# Side-chain changes in a minibinder against bis(5'-nucleosyl)-tetraphosphatase

The surface covered by the binder was a patch of strands and loops on the asymmetrical bis(5'-nucleosyl)-tetraphosphatase from Bacillota. The strands presented mostly charged and polar side chains, while the loops supplied several hydrophobic ones. The binder was a 69-residue miniprotein with three helices. All structures and binding effects described here were model predictions, and experiments might show something different.

Target sequence: MKKEKSCGAIIFQWKKDELQFLVLKMQLGHFSFPKGHVEKDETEKETALREIKEETNLEVFIDTNFRKVITYSPFIGILKDVVFFVALYEKGEIIVQKEEVSEAFWLNEKETLNVLTHESDKECFKEALLYIKQHYQKGVNYHVFSN

Starting binder sequence: SRAERVFEEFAKILELNKQRRINGKADYSDIFYAARKTVKANGLSEEEEKEFFKLLMKRLDEFVEIAKQ

In silico complex, binder last:
Amino acid sequence: MKKEKSCGAIIFQWKKDELQFLVLKMQLGHFSFPKGHVEKDETEKETALREIKEETNLEVFIDTNFRKVITYSPFIGILKDVVFFVALYEKGEIIVQKEEVSEAFWLNEKETLNVLTHESDKECFKEALLYIKQHYQKGVNYHVFSN
Amino acid sequence: SRAERVFEEFAKILELNKQRRINGKADYSDIFYAARKTVKANGLSEEEEKEFFKLLMKRLDEFVEIAKQ
Repeated sequence: MKKEKSCGAIIFQWKKDELQFLVLKMQLGHFSFPKGHVEKDETEKETALREIKEETNLEVFIDTNFRKVITYSPFIGILKDVVFFVALYEKGEIIVQKEEVSEAFWLNEKETLNVLTHESDKECFKEALLYIKQHYQKGVNYHVFSN
Repeated sequence: SRAERVFEEFAKILELNKQRRINGKADYSDIFYAARKTVKANGLSEEEEKEFFKLLMKRLDEFVEIAKQ
């Protein structure tokens, strides 16, 4: 059994007093969060930052205190872990990596749950949402608290 | 061509795992990651890599059309 790891994040922002989340529609029609494979010598956070920049062009603050792992087998003989953090959107306009991503959307809580393809992503999102609501308030500059 | 031969071996893997894509277990990024590993493992040149991915994209378009049925 070969092992693979991907890292990504559930990216959020406040817009019009509402939490919004960045959701990708993949070229094959599935909806998920930005993520990608760990490359040589990267930490999980470095991987998530690089993949988010590559797939969406966004700059974010990653909060590693929320960390959830989804495990599945993408091909016979391979076991893959996907590590999700949460990330506060900072700046940038969405520009998707067209080879893999069809579109990207800022969706509210209800829309996000409705469109996500995989139940494991929905379960991760519910936990992330609880974490975000407990630890973040709109209008606060969280860069002051990160290291 | 060498690209065609390497691609046809990779395509067998795609067929063996077709149900995983239909059931939503594997996604597009998994296919691209495996394809890049295949290209590197076989030492394909830049020109051969372009041909390989052209064949892959054609095959993925066929998979999407079949899945809609």

In the starting model, the binder's first helix lay along the target's S73, F75 and I76. The following loop met the target's P74, H30, K35 and H118. The second helix spanned the target from L28 and E100 to Y72 and K80, and the third also reached L28. Each mutant was made from, and compared with, the best design so far.

## Y to K at position 28

Changing Y to K at position 28, in the second helix, reduced predicted binding. The tyrosine had rested against the target's Q27, L28 and E100 and hydrogen-bonded to the backbone of E99. Lysine might seem suited to the nearby glutamates, but the mutant could not be placed reliably on the target. Losing the broad aromatic surface was a plausible cause, and tyrosine stayed.

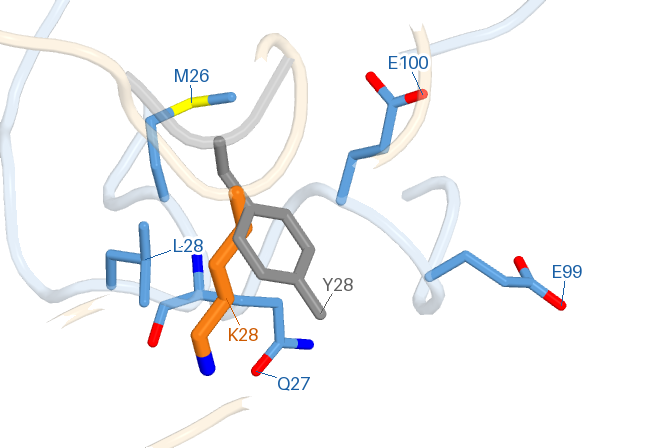
Y to K at position 28, overlaid on the earlier pose near the target's Q27, L28, E99 and E100, with the old side chain gray, the new one orange and target residues blue. In every panel, a dashed line is a polar contact in that particular model; the text follows the consensus of the predictions, so the two can differ.

## Y to F at position 28

With Y to F at position 28, predicted binding was essentially unchanged. Phenylalanine kept contact with the target's L28 and E100 but gave up Q27 and the hydrogen bond to E99. Elsewhere, the binder's R36 gained a salt bridge to E99, while its I13 and R20 lost contact with the target's F75. The hydroxyl appeared dispensable as long as a ring remained. The change was not kept.

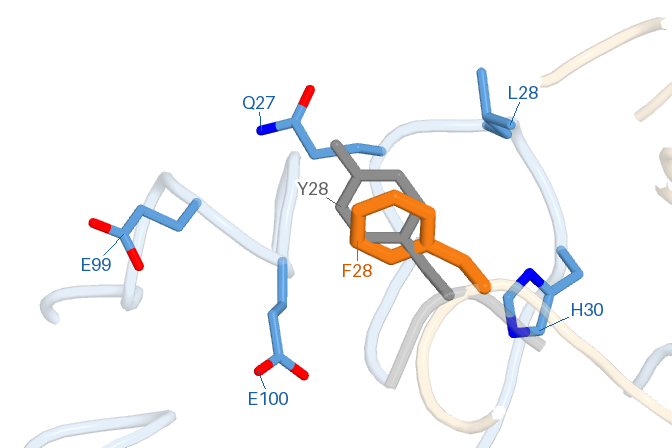
Y to F at position 28, beside the target's L28, E99 and E100.

## V to M at position 64

Predicted affinity held steady after V to M at position 64, in the third helix. Valine had sat against the target's L28, whereas the longer, more flexible methionine only grazed it. Extra length seemed to offer nothing here, and valine was retained.

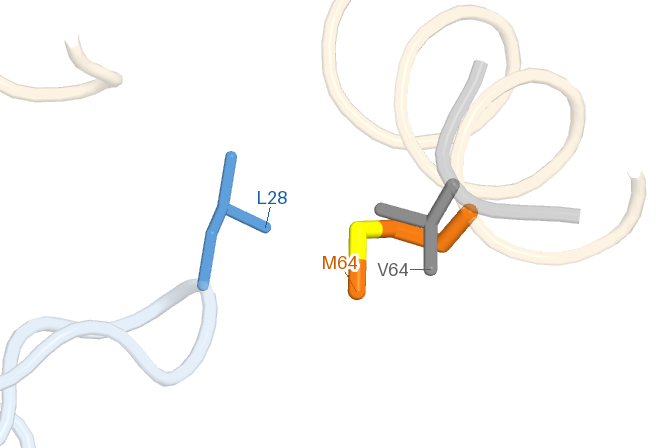
V to M at position 64 near the target's L28, with the old binder overlaid on the new pose.

## A to K at position 26

The change from A to K at position 26, in the binder's loop, was expected to reduce affinity. Alanine had nestled against the target's P74, and the lysine mutant had no dependable binding pose. A long, charged side chain probably fitted poorly where a methyl group had sufficed. It was discarded.

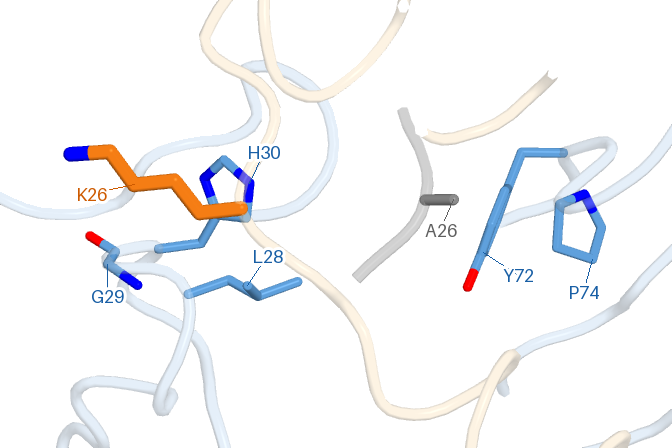
A to K at position 26, overlaid on the earlier pose near the target's H30, Y72 and P74.

## Y to W at position 28

Y to W at position 28 left predicted binding about the same. Tryptophan held on to the target's L28 and reached M26 and H30, replacing tyrosine's contacts with Q27, E99 and E100. The binder's L14 also took over from I13 against the target's F75. With all three aromatic residues comparable and lysine worse, the position appeared to need a ring more than a particular set of partners. The starting sequence remained the best design so far.

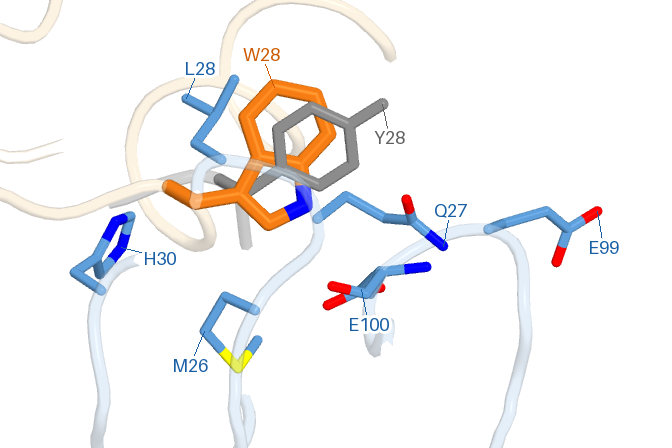
Y to W at position 28, among the target's M26, L28, H30 and E100.

## A to G at position 26 and D to R at position 61

Combining A to G at position 26 with D to R at position 61 improved predicted binding. Glycine gave up alanine's contact with the target's P74 and only brushed H118. In the third helix, the aspartate had had no lasting partner, and arginine came lightly against the target's Q27 and L28. Such faint contacts did not explain the gain, nor could this mutant show which change was responsible. Both were carried forward.

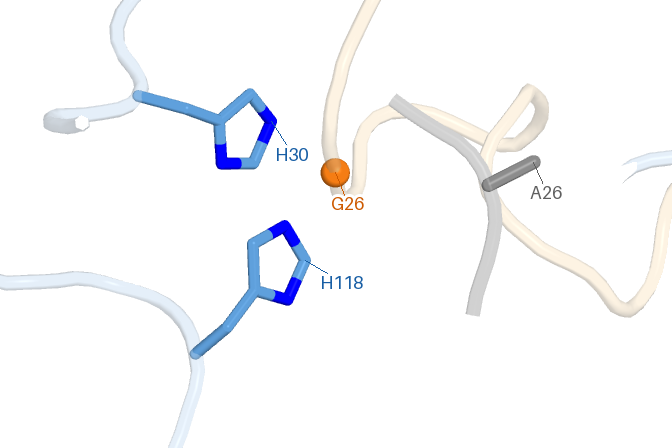
A to G at position 26 near the target's H30 and H118, with the old binder overlaid on the new pose.

## R to Y at position 61

Predicted affinity hardly moved with R to Y at position 61. Where arginine had skimmed the surface, tyrosine lay against the target's L28 and hydrogen-bonded to the backbone of Q27. The closer contact brought no advantage, although the result suggested that a positive charge was not required here. Arginine stayed.

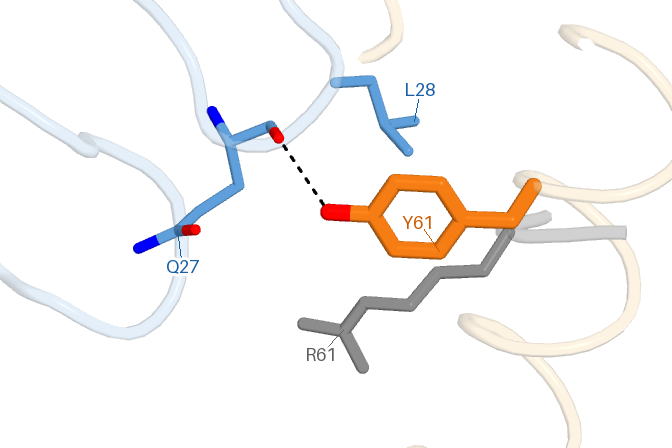
R to Y at position 61, next to the target's Q27 and L28.

## L to N at position 16

Changing L to N at position 16, in the first helix, made no real difference to predicted binding. Leucine had only just reached the target's I76, and asparagine made no consistent contact. The backbone of the binder's K25 gained a hydrogen bond to the target's H118. Position 16 seemed peripheral enough to accept a polar residue, but the change was not adopted.

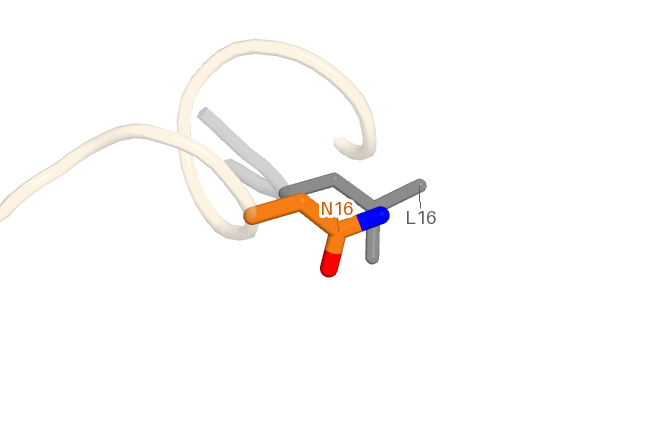
L to N at position 16, with no target residue close enough to be drawn.

## R to K at position 21 and F to W at position 32

Predicted affinity decreased when R to K at position 21 was paired with F to W at position 32. In the first helix, lysine formed a hydrogen bond to the backbone of the target's P74, where arginine had had no stable contact, and the binder's R20 gained one to the target's S73. In the second helix, tryptophan largely lost phenylalanine's contact with the target's E100. A poor fit of the larger ring may have outweighed the new bonds, but the two effects could not be separated. Neither change was kept.

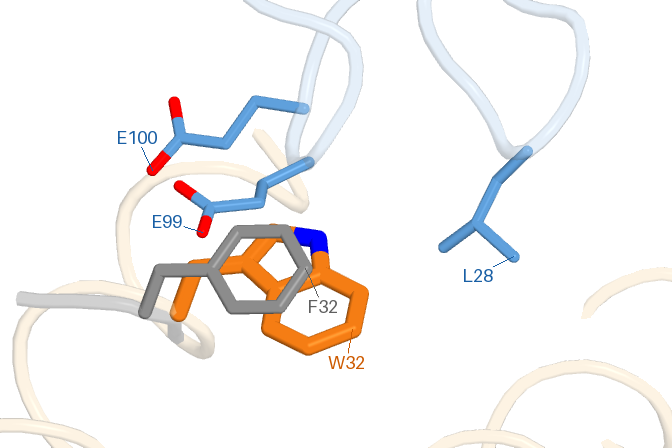
F to W at position 32, near the target's L28, E99 and E100.

## R to Y at position 21

R to Y at position 21 was expected to enhance affinity greatly. Unlike the arginine, tyrosine hydrogen-bonded to the backbone of the target's P74, and the neighboring binder residue R20 settled against that proline. Lysine had reached the same backbone in a mutant that fared worse, though alongside a second change. Tyrosine may have helped because its rigid ring held the donor in place without bringing a charge. This became the best design so far.

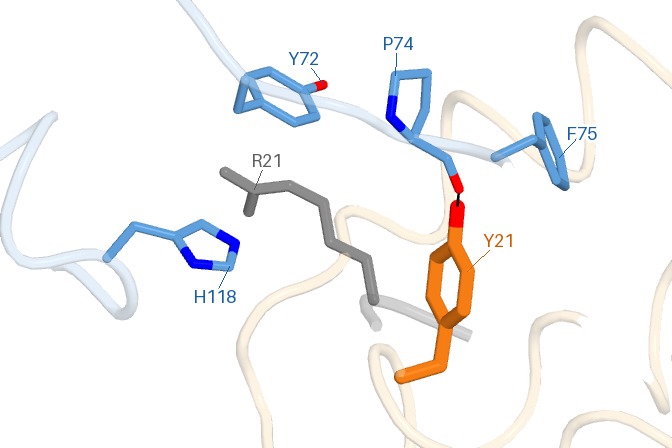
R to Y at position 21, with the target's Y72, P74, F75 and H118.

## D to V at position 30

After D to V at position 30, in the second helix, predicted affinity decreased sharply. The aspartate had formed a salt bridge with the target's K80, hydrogen-bonded to Y72 and fitted against Y72 and P74, despite lying near the like-charged E4. Valine could supply neither polar interaction, and no convincing pose emerged. Those bonds appeared to be worth more than any relief from repulsion, and aspartate was retained.

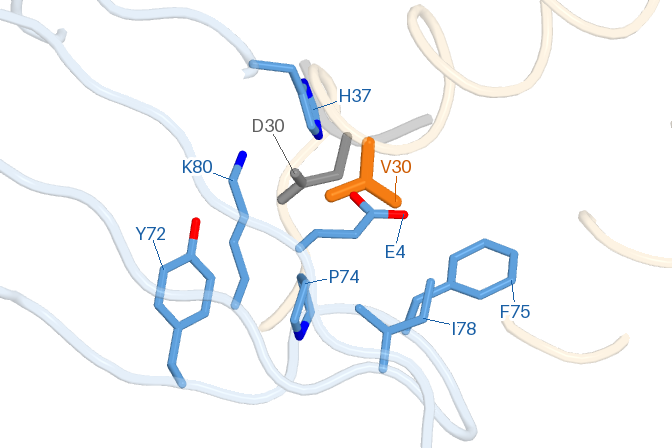
D to V at position 30, among the target's E4, Y72, P74 and K80.

## Y to L at position 21 and R to D at position 36

Together, Y to L at position 21 and R to D at position 36 greatly reduced predicted binding, and the mutant's placement became uncertain. Leucine had no side-chain donor to replace tyrosine's bond to the backbone of the target's P74. In the second helix, R36 had formed a salt bridge with the target's E100, which an aspartate would tend to repel. Either change could have done the damage, and both were dropped.

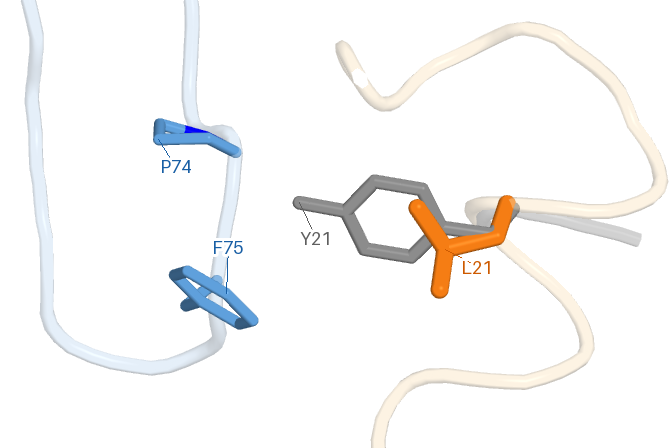
Y to L at position 21, near the target's P74 and F75.

## D to G at position 27

D to G at position 27, in the loop, was expected to reduce affinity severely. The aspartate had made a salt bridge with the target's K35, and without it the model found no reliable arrangement of the complex. Glycine removed the charge and may also have loosened the loop. Aspartate stayed.

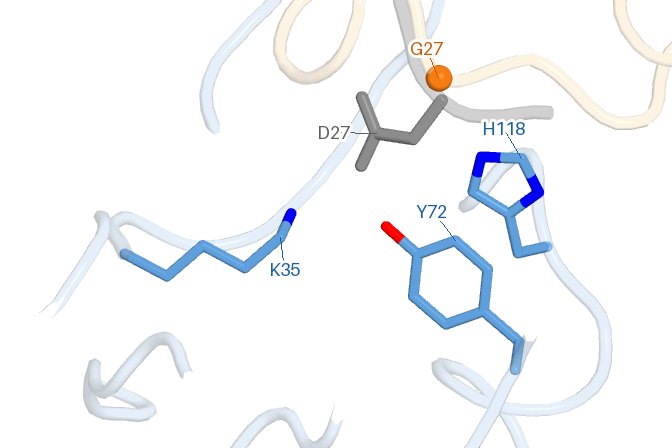
D to G at position 27, near the target's K35, Y72 and H118.

## G to A at position 26

Predicted affinity increased with G to A at position 26, a return to the starting residue. Glycine had only grazed the target's H118, whereas alanine's methyl group rested on Y72. The backbone of the binder's G24 gained a hydrogen bond to H118, and the binder's R20 traded contact with the target's P74 for contact with I76 and a hydrogen bond to S73.

Alanine probably filled a small space and steadied the loop. This also hinted that the earlier double mutant owed its gain to position 61, although that comparison predated Y21. Alanine was carried forward.

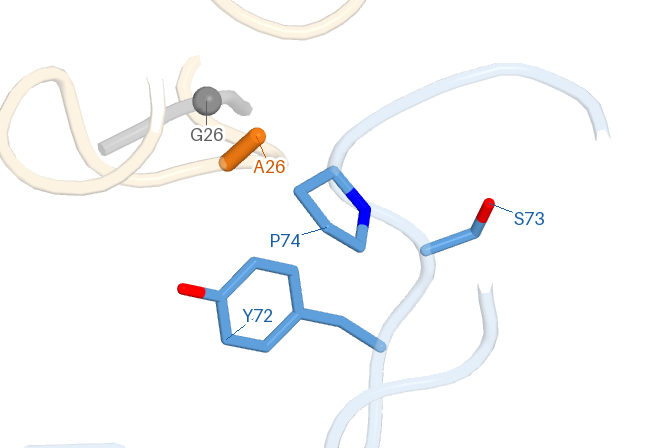
G to A at position 26, beside the target's Y72, S73 and P74.

## L to K at position 16

With L to K at position 16, predicted binding stayed level. Lysine, like leucine, made only glancing contact with the target's I76, and the binder's R20 regained contact with the target's P74. Taken with the asparagine mutant, this suggested a tolerant position at the rim of the interface. Leucine was left in place.

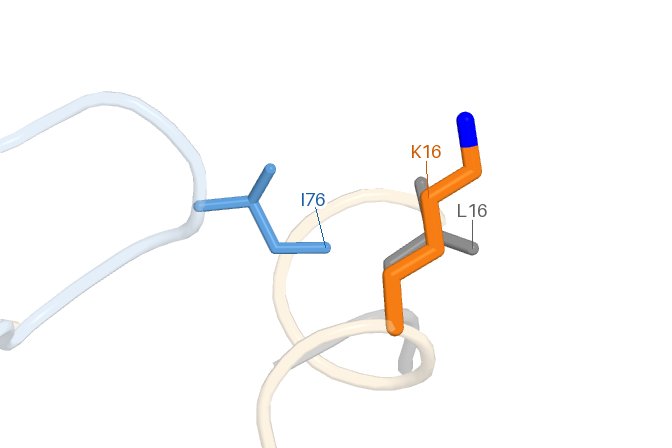
L to K at position 16, near the target's I76.

## I to M at position 31

Changing I to M at position 31, in the second helix, left predicted affinity much as it was. Both side chains lay against the target's F75. The binder's L16 moved closer to the target's I76, while the binder's R20 shifted from I76 to P74. Either hydrophobic shape seemed able to cover the phenylalanine, and isoleucine stayed.

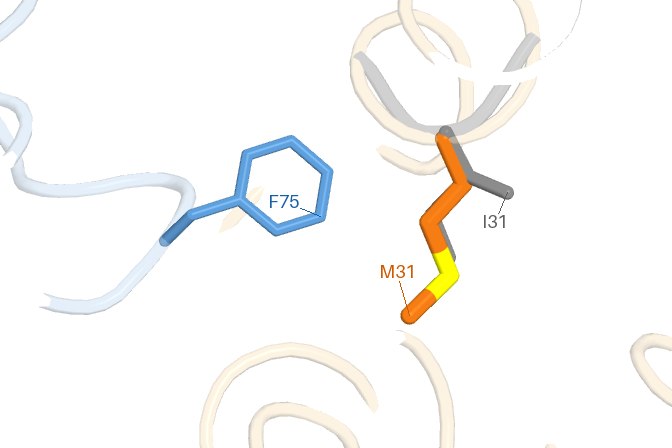
I to M at position 31, against the target's F75.

## D to I at position 27

Predicted binding was greatly reduced by D to I at position 27. Isoleucine made contact with the target's Y72 and H118 but forfeited the salt bridge to K35, and the binder's A26 slid from the target's Y72 to P74. Since glycine and isoleucine both fared badly, the missing carboxylate was a likelier explanation than loop flexibility alone. The change was rejected.

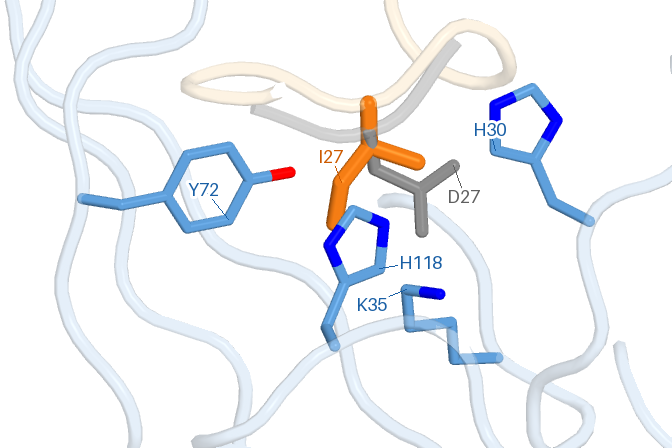
D to I at position 27, among the target's H30, K35, Y72 and H118.

## M to S at position 57

M to S at position 57, in the third helix, brought a large decrease in predicted affinity. Methionine had covered the target's L28, which the short, polar serine no longer reached. The binder's D30 also lost its close packing against the target's K80. Methionine may have both buried the leucine and supported the binder's helical core, and it was retained.

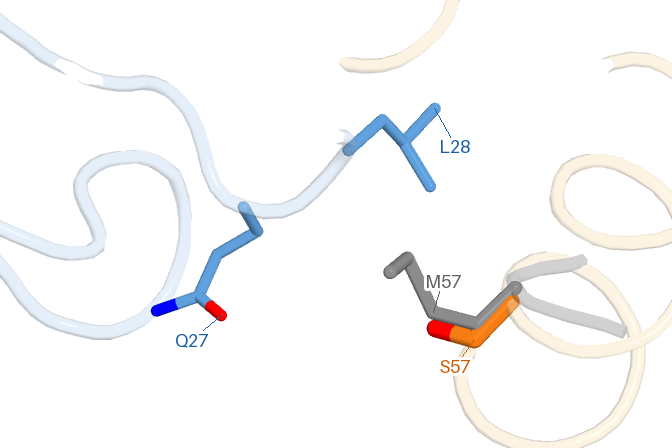
M to S at position 57, near the target's Q27 and L28.

## R to E at position 20 and L to I at position 60

The pairing of R to E at position 20 with L to I at position 60 was expected to reduce affinity substantially. In the first helix, arginine had hydrogen-bonded to the backbone and side chain of the target's S73 and stretched across F75 and I76. Glutamate, shorter and lacking arginine's donors, only brushed S73. In the third helix, isoleucine preserved leucine's contact with the target's L28.

The binder's D30 and F32 also lost packing against the target's K80 and E100, respectively. The contacts pointed toward position 20 as the main cause, but neither change was tested alone. Neither was kept.

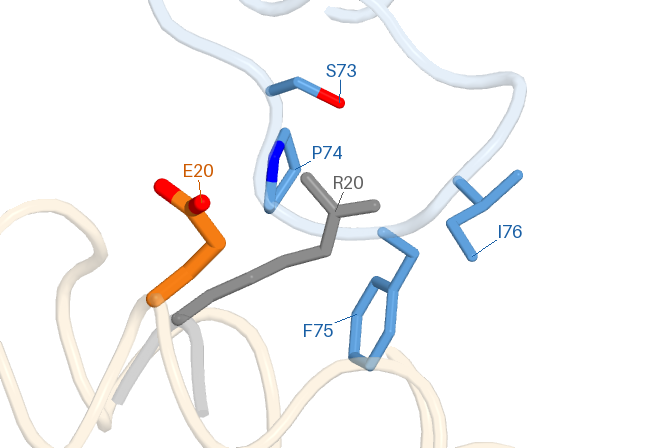
R to E at position 20, alongside the target's S73, P74, F75 and I76.

## The resulting design

The best design overall was the one obtained by restoring A26. It differed from the start only by R to Y at position 21 and D to R at position 61. Its predicted binding was greatly improved over the start, and its interface was modelled with confidence.

Final binder sequence: SRAERVFEEFAKILELNKQRYINGKADYSDIFYAARKTVKANGLSEEEEKEFFKLLMKRLREFVEIAKQ

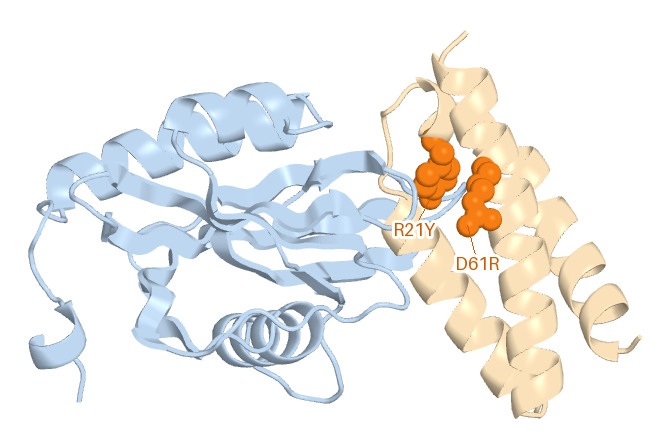
The whole final complex, with the target pale blue, the binder pale orange and the side chains that differ from the start shown as orange spheres.

## What this target wanted from a binder

The predictions favored acidic partners for two of the target's lysines: the binder's D27 for K35, and its D30 for K80 and the neighboring Y72. Every nonpolar replacement tried at these positions was very costly, even one that made new contacts.

Along the target's S73 to I76 loop, the predictions favored hydrogen-bond donors combined with hydrophobic cover. Tyrosine at binder position 21 gave the largest single gain. The binder's R20 and N17 bonded to the same loop, while its I13, I31 and A34 surrounded the target's F75. Alanine suited position 26 better than glycine or lysine did.

Around the target's L28, the predictions favored an aromatic residue at binder position 28 and a sizeable hydrophobic one at 57, accompanied by F32, L60 and V64. Lysine at 28 and serine at 57 were changes to avoid. Glutamate at 20, aspartate at 36 opposite the target's E100, and tryptophan at 32 also looked unfavorable, though each was seen only in a double mutant. Positions 16, 31 and 64 tolerated the substitutions tried, as did 61 between arginine and tyrosine, with no predicted gain in affinity.